The target is methylated-DNA--protein-cysteine methyltransferase from Pseudomonadota.

Target sequence: MPALSMHSPVGDLTLFAEDDAIVALEWGWGSFQDPSPLLLRAKAALDAYFDEDAPLPDDLPLNPHGTAYRQKVWAALRQIPLGETRSYAEIAAVAGGSARAVGGANAANPIPILIPCHRVLGSSGMGGYSGGDGLATKRILLDLEQRIRAR

Starting binder sequence: SRIKYGEMSAEELDALFEKAQGFAEPDLKGLAMIAKRRAAGNPALLEAIIEAARRRKDNPEFADRFIRLLQ

All structures and binding effects described here are computed, not measured.

## Candidate 1

Here is what K29F and R37Y do to the starting binder, the first baseline: they sharply lower its predicted affinity. In the baseline, binder Lys29 lies against target Glu26, while binder Arg37 forms a salt bridge with target Glu18, touches Val23 and His65, and hydrogen-bonds to the Asn63 backbone. The candidate cannot be placed reliably on the target. Losing two positive charges beside acidic residues is a plausible cause, and neither edit is kept.

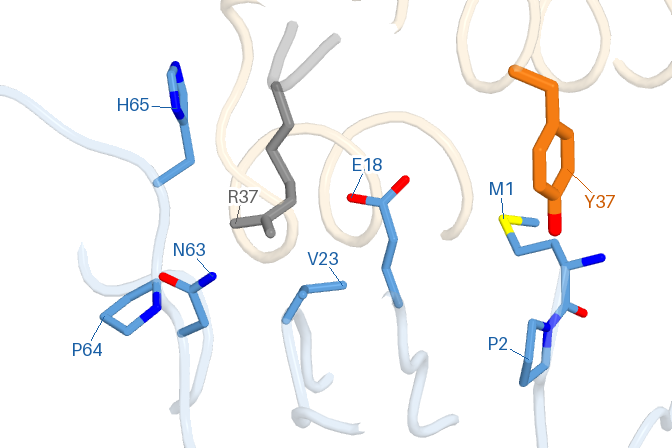
R37Y overlaid on the baseline pose near target Glu18, Val23, Asn63 and His65, with the old side chain in gray, the new one in orange and target residues in blue. In every panel, a dashed line is a polar contact in that particular model; the text follows the consensus of the predictions, so the two can differ.

## Candidate 2

A24Q and K36N likely make the binder much looser than the baseline, according to the prediction. Binder Ala24, in a loop, rests on target Gly30 and makes a backbone hydrogen bond to Ser31, while binder Lys36 only grazes target His65. Glutamine may be too large for this close approach, but there is no dependable model of the complex to confirm it.

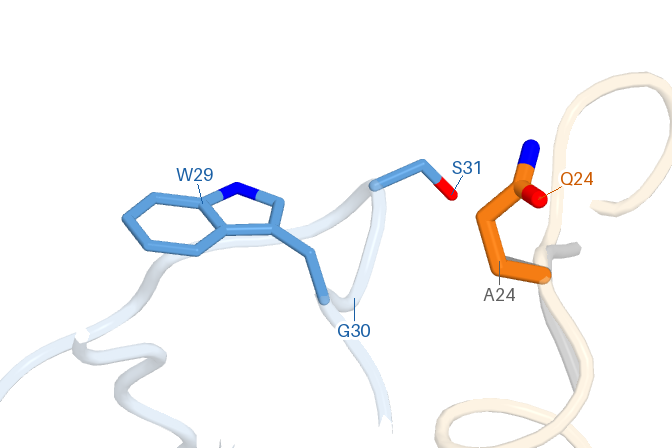
A24Q beside target Trp29, Gly30 and Ser31.

## Candidate 3

Under F23M and K36R, predicted binding to the target is worse. Binder Phe23 lies against target Phe32, an aromatic pairing that methionine cannot reproduce, whereas arginine at binder position 36 preserves the charge near target His65. The binding mode becomes uncertain, and either edit could be responsible.

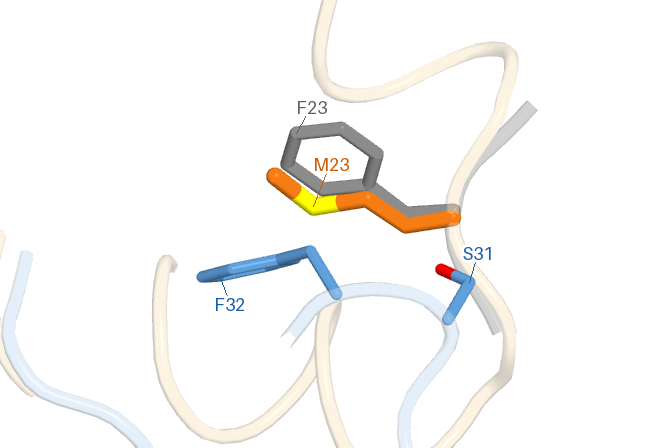
F23M beside target Ser31 and Phe32.

## Candidate 4

Versus the baseline, the candidate with A24S, K29F and K36Y is predicted to be the weaker binder. It adds a hydroxyl near target Gly30 and replaces the lysines facing target Glu26 and His65 with aromatic rings. No clear bound arrangement emerges, and the loss of positive charge near Glu26 may contribute.

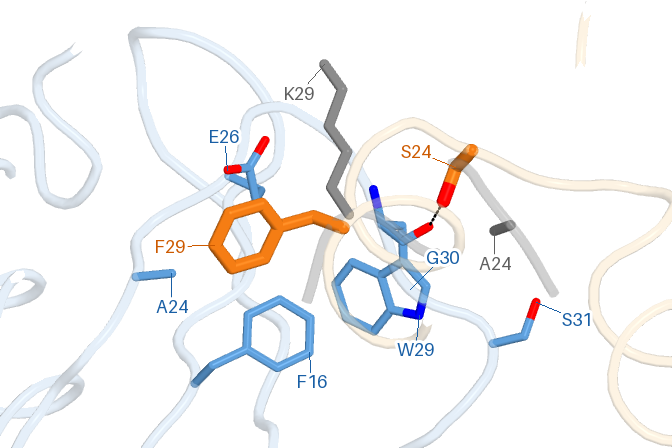
K29F and A24S with target Phe16, Glu26, Gly30 and Ser31.

## Candidate 5

S1L and R37N lower this binder's predicted affinity. Binder Ser1 hydrogen-bonds to target Met1 through backbone atoms, which leucine also has. Asparagine, however, is short and neutral, and cannot replace the salt bridge from binder Arg37 to target Glu18. That makes R37N the likelier cause, although the candidate's position on the target is unresolved.

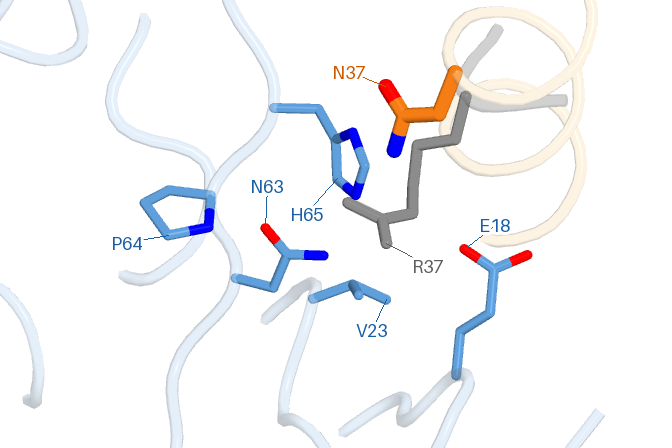
R37N near target Glu18, Val23, Asn63 and His65.

## Candidate 6

E25A, K29R and R56P are expected to make the binder much tighter, and this candidate becomes the baseline. Where binder Lys29 simply leans on target Glu26, Arg29 forms a salt bridge with it and also lies across target Phe16 and Ala24. Arginine seems suited to this spot, where an acid borders a nonpolar patch. Binder Glu25 has no lasting contact, but Ala25 brushes target Glu26 and Trp27, so removing the acid may ease repulsion. Binder position 56, in a loop, has no steady contact before or after.

The binder also shifts. Its Pro26 gains contact with target Thr14, Phe16 and Glu26, while its Ile3 leaves target Met1, its Ala24 loses the hydrogen bond to target Ser31, and its Asp27 lifts off target Gly30. The gain cannot be assigned to any single edit.

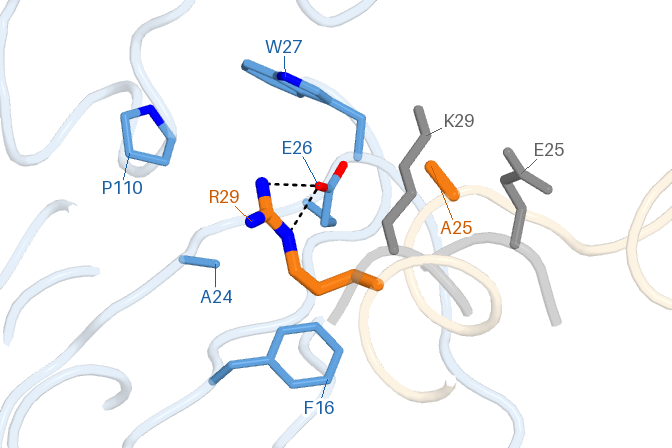
K29R and E25A with target Phe16, Ala24, Glu26 and Trp27.

## Candidate 7

Under R29Y, M33F and Q71R, computed binding is far worse. Binder Tyr29 still covers target Phe16, Ala24 and Glu26 and reaches Met1, but forms no salt bridge. Binder Met33 rests on target Met1, Phe16 and Val23, whereas Phe33 meets Met1 and Glu18, perhaps because its ring fits the nonpolar patch poorly. Binder Arg71 loses the faint contact of Gln71 with target His65. Binder Pro26 also leaves target Trp29, and binder Lys36 loses its baseline hydrogen bond to His65.

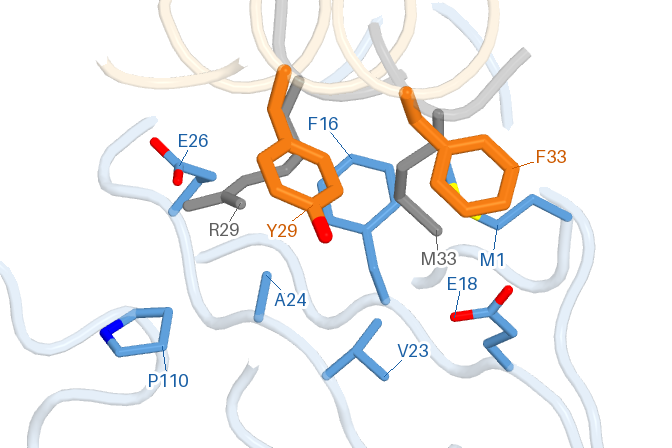
R29Y and M33F with target Met1, Phe16, Glu18, Val23 and Glu26.

## Candidate 8

Versus the baseline, the candidate with M33G, K36E and Q71H is modelled as much the weaker binder. Glycine removes the side chain covering target Met1, Phe16 and Val23, and tends to destabilize helices. K36E reverses the charge beside target His65, which binder Gln71 only skims. The new contacts cannot be established, but lost nonpolar packing and charge reversal could both contribute.

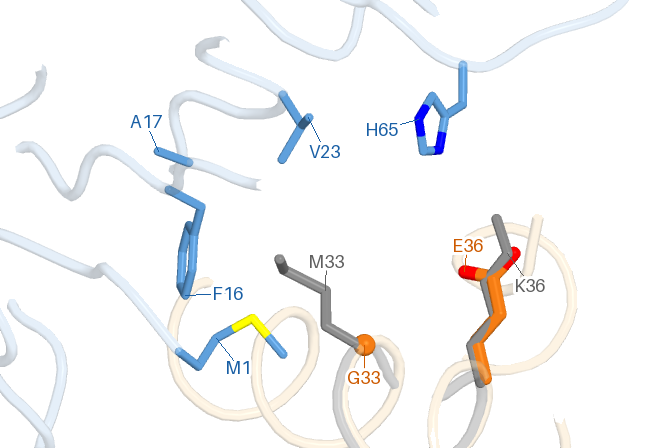
M33G and K36E overlaid on the baseline pose near target Met1, Phe16, Val23 and His65.

## Candidate 9

Here is what S1W, R29Y and G30A do to this binder: they lower its predicted affinity. Binder Trp1 reaches target Phe32 where Ser1 has no lasting contact, and binder Ala30 grazes target Met1 as well as the Phe16 that glycine skims. Binder Tyr29 keeps the packing of arginine but again lacks the salt bridge to target Glu26, suggesting that the charge matters. Binder Met33 also parts from target Phe16, and binder Lys36 loses its hydrogen bond to target His65.

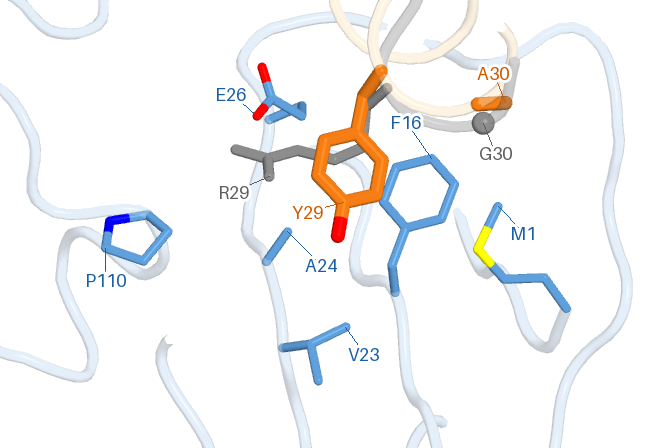
R29Y and G30A with target Met1, Phe16, Ala24 and Glu26.

## Candidate 10

S1N, D27E and R37E are expected to make the binder far looser than the baseline. Binder Asp27 hydrogen-bonds to both the backbone and side chain of target Ser31, a geometry that the longer glutamate may not match. R37E replaces the salt-bridge partner of target Glu18 with a like charge, while binder Ser1 has no steady contact to lose. Without a reliable complex, these explanations remain tentative.

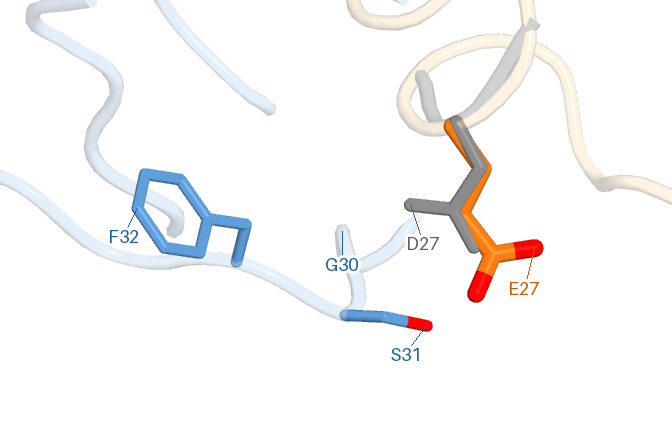
D27E overlaid on the baseline pose beside target Gly30, Ser31 and Phe32.

## Candidate 11

Under A25H and M33I, predicted binding is much worse. Histidine may crowd target Glu26 and Trp27, which binder Ala25 just reaches. Isoleucine is nonpolar like methionine, but branches next to the backbone and may fit less well against target Phe16 and Val23. The candidate has no well-defined placement that could distinguish these effects.

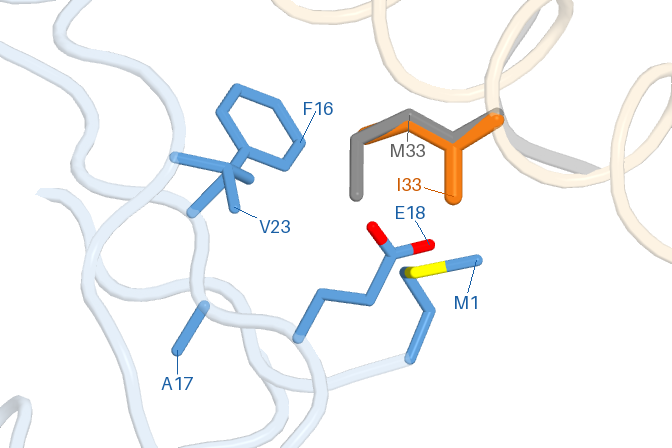
M33I overlaid on the baseline pose near target Met1, Phe16 and Val23.

## Candidate 12

Versus the baseline, the candidate with A25Y, K36E and Q71L is predicted to bind far more weakly. Binder Tyr25 brushes target Glu26 and Trp27 as alanine does, binder Glu36 keeps a hydrogen bond to target His65 and rests against it, and binder Leu71 loses only a marginal contact there. These contacts do not explain the drop, though another acid may be unfavorable near an acidic target surface.

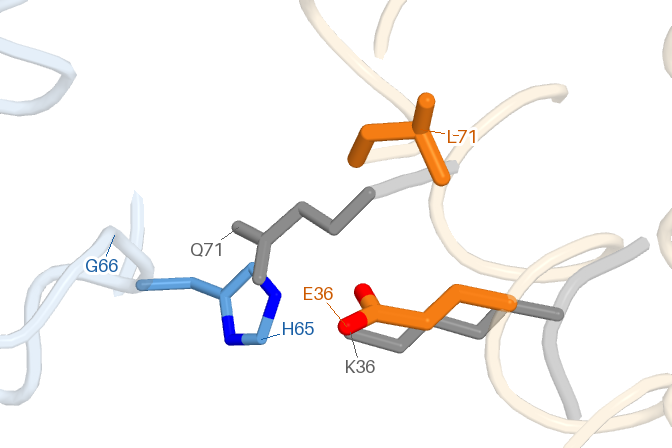
K36E and Q71L with target His65 and Gly66.

## Candidate 13

M33L and R38Q raise this binder's predicted affinity, and both are carried into the new baseline. Binder Leu33 keeps methionine's contacts with target Phe16 and Val23 but gives up Met1, which binder Ile34 now touches. Binder Lys36 and Arg37 settle against target His65 and Glu18, respectively. Leucine is compact and favors helices, which may seat this helix better. Neither the preceding baseline's Arg38 nor Gln38 makes a lasting target contact, but an indirect contribution cannot be excluded.

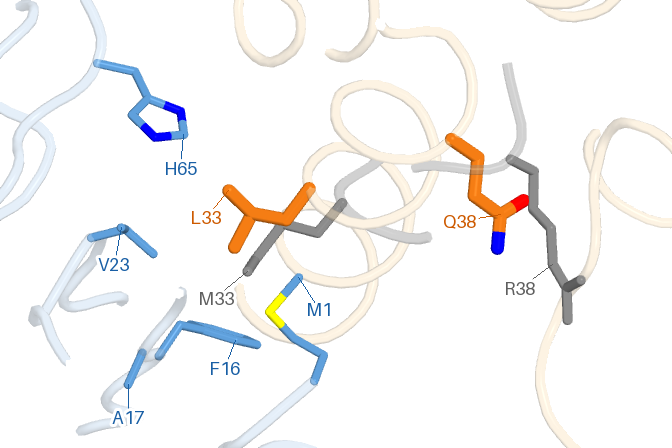
M33L and R38Q with target Met1, Phe16, Val23 and His65.

## Candidate 14

A25S, L33S and K36H are expected to make the binder much looser than the baseline. There, binder Ala25 rests on target Glu26, and binder Lys36 both touches and hydrogen-bonds to target His65, which the shorter histidine may not reach. Serine at binder position 33 is probably too small and polar to cover target Phe16 and Val23. No dependable binding mode is found.

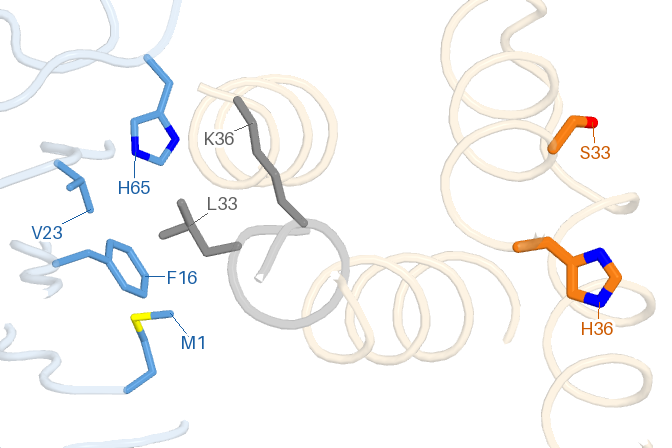
L33S and K36H overlaid on the baseline pose near target Phe16, Val23 and His65.

## Candidate 15

Under L33D and R37A, computed binding is far worse. Aspartate brings a charge to the nonpolar patch of target Phe16 and Val23, and alanine removes the salt bridges that binder Arg37 makes with target Glu18 and Asp19. Either change could account for the lack of a clear bound arrangement.

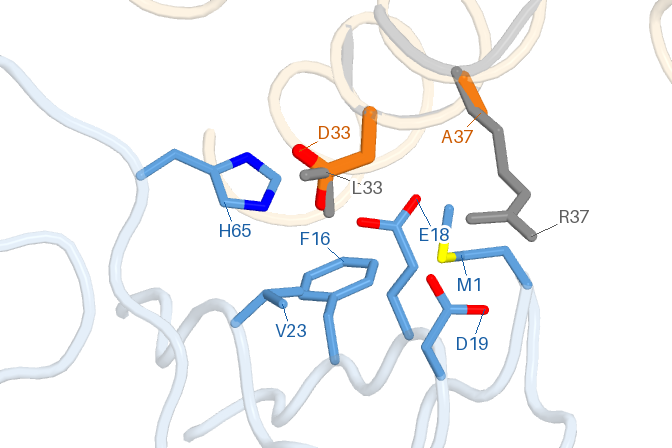
L33D and R37A overlaid on the baseline pose near target Phe16, Glu18, Asp19 and Val23.

## Candidate 16

Versus the baseline, the candidate with D27S and K36P is modelled as a much weaker binder. Binder Asp27 lies against target Gly30 and Ser31, and serine may be too short to reproduce its hydrogen bonds to Ser31. Proline removes the lysine that bonds to target His65 and probably distorts the binder helix. Where the candidate sits is uncertain.

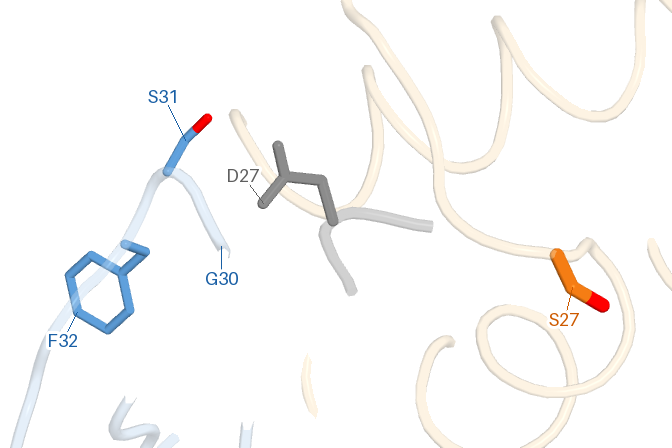
D27S overlaid on the baseline pose beside target Gly30, Ser31 and Phe32.

## Candidate 17

Here is what L33Y and K36R do to this binder: they greatly lower its predicted affinity. Tyrosine may be too bulky for leucine's place on target Phe16 and Val23, in keeping with the phenylalanine in candidate 7. Arginine retains the charge beside target His65 but has a different hydrogen-bonding geometry. The complex is poorly defined, and the two effects cannot be separated.

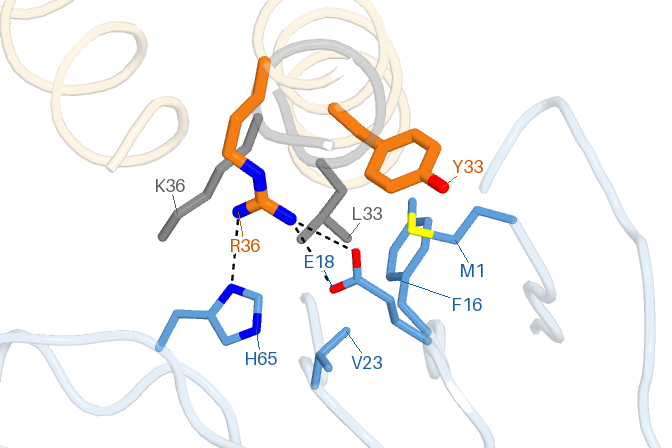
L33Y and K36R with target Phe16, Glu18, Val23 and His65.

## Candidate 18

A25H, D27E and L33Y are predicted to make the binder far looser than the baseline. They enlarge the side chains facing target Glu26, Ser31 and the Phe16 and Val23 patch, respectively. Crowding is a reasonable inference, although no trustworthy placement shows it and none of these edits is tested alone.

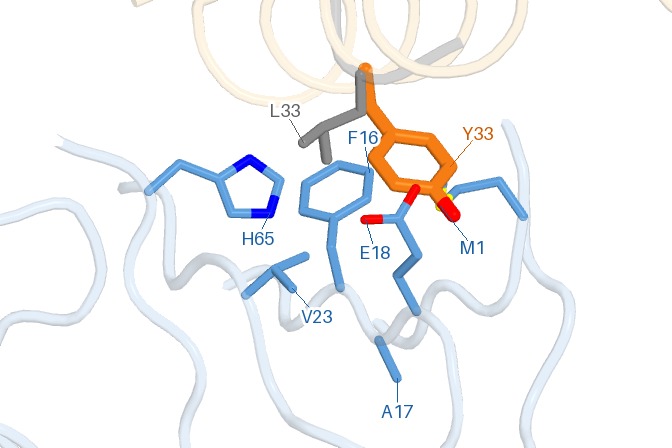
L33Y overlaid on the baseline pose near target Met1, Phe16, Glu18 and Val23.

## Candidate 19

Under P26T, D27N and L33I, predicted binding is much worse. Binder Pro26 nestles against target Thr14, Phe16 and the stretch from Glu26 to Gly30, a fit that threonine may not reproduce without the ring. Asparagine removes the charge from the partner of target Ser31, and isoleucine alters the shape presented to target Phe16 and Val23. The candidate's own contacts cannot be determined.

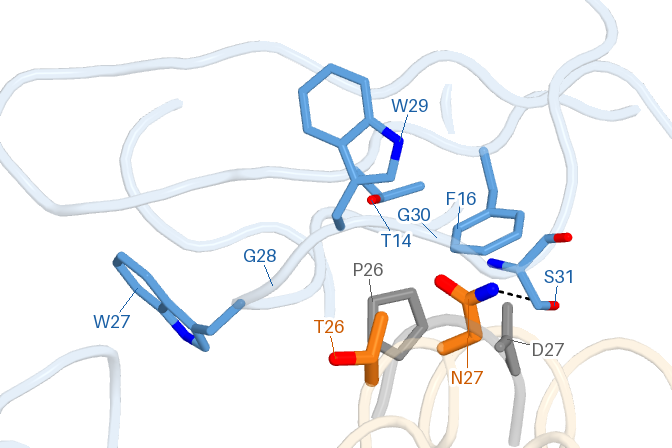
P26T and D27N with target Thr14, Phe16, Trp29, Gly30 and Ser31.

## Final design

The best design is candidate 13, which carries E25A, K29R, M33L, R38Q and R56P. It is predicted to bind far better than the starting binder, and its interface is modelled with confidence.

Final binder sequence: SRIKYGEMSAEELDALFEKAQGFAAPDLRGLALIAKRQAAGNPALLEAIIEAARRPKDNPEFADRFIRLLQ

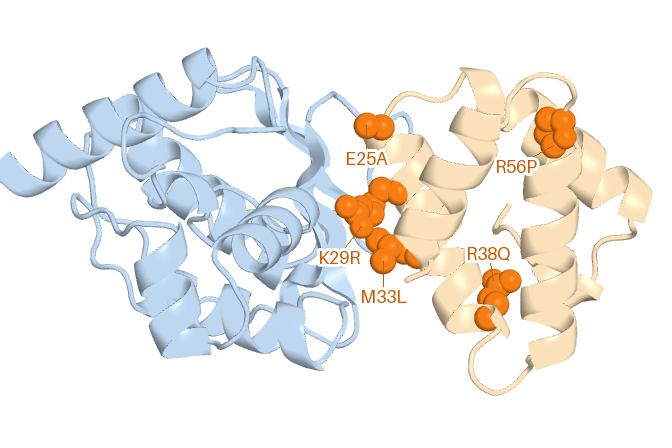
The final complex, with the target in pale blue, the binder in pale orange and the side chains that differ from the start as orange spheres.

The predictions favor an interface carried by the binder's second helix, laid across the target's strands and neighboring loops. At one end, they favor a small Ala25 against target Glu26, Pro26 tucked against target Thr14, Phe16 and Glu26 to Gly30, and Asp27 hydrogen-bonded to target Ser31. In the middle, binder Arg29 pairs with target Glu26 while covering Phe16 and Ala24, and binder Leu33 supplies a medium-sized nonpolar side chain for target Phe16 and Val23. Further along, binder Ile34 touches target Met1, binder Lys36 hydrogen-bonds to target His65, and binder Arg37 forms salt bridges with target Glu18 and Asp19.

The predictions disfavor binders that lose the positive charge at 29 or 37, place a large side chain at 25, or replace Pro26, Asp27 or Lys36. At 33, they disfavor aromatic, polar or charged residues, as well as glycine and isoleucine. Because every candidate combines edits, each of these preferences is inferred from the overall pattern.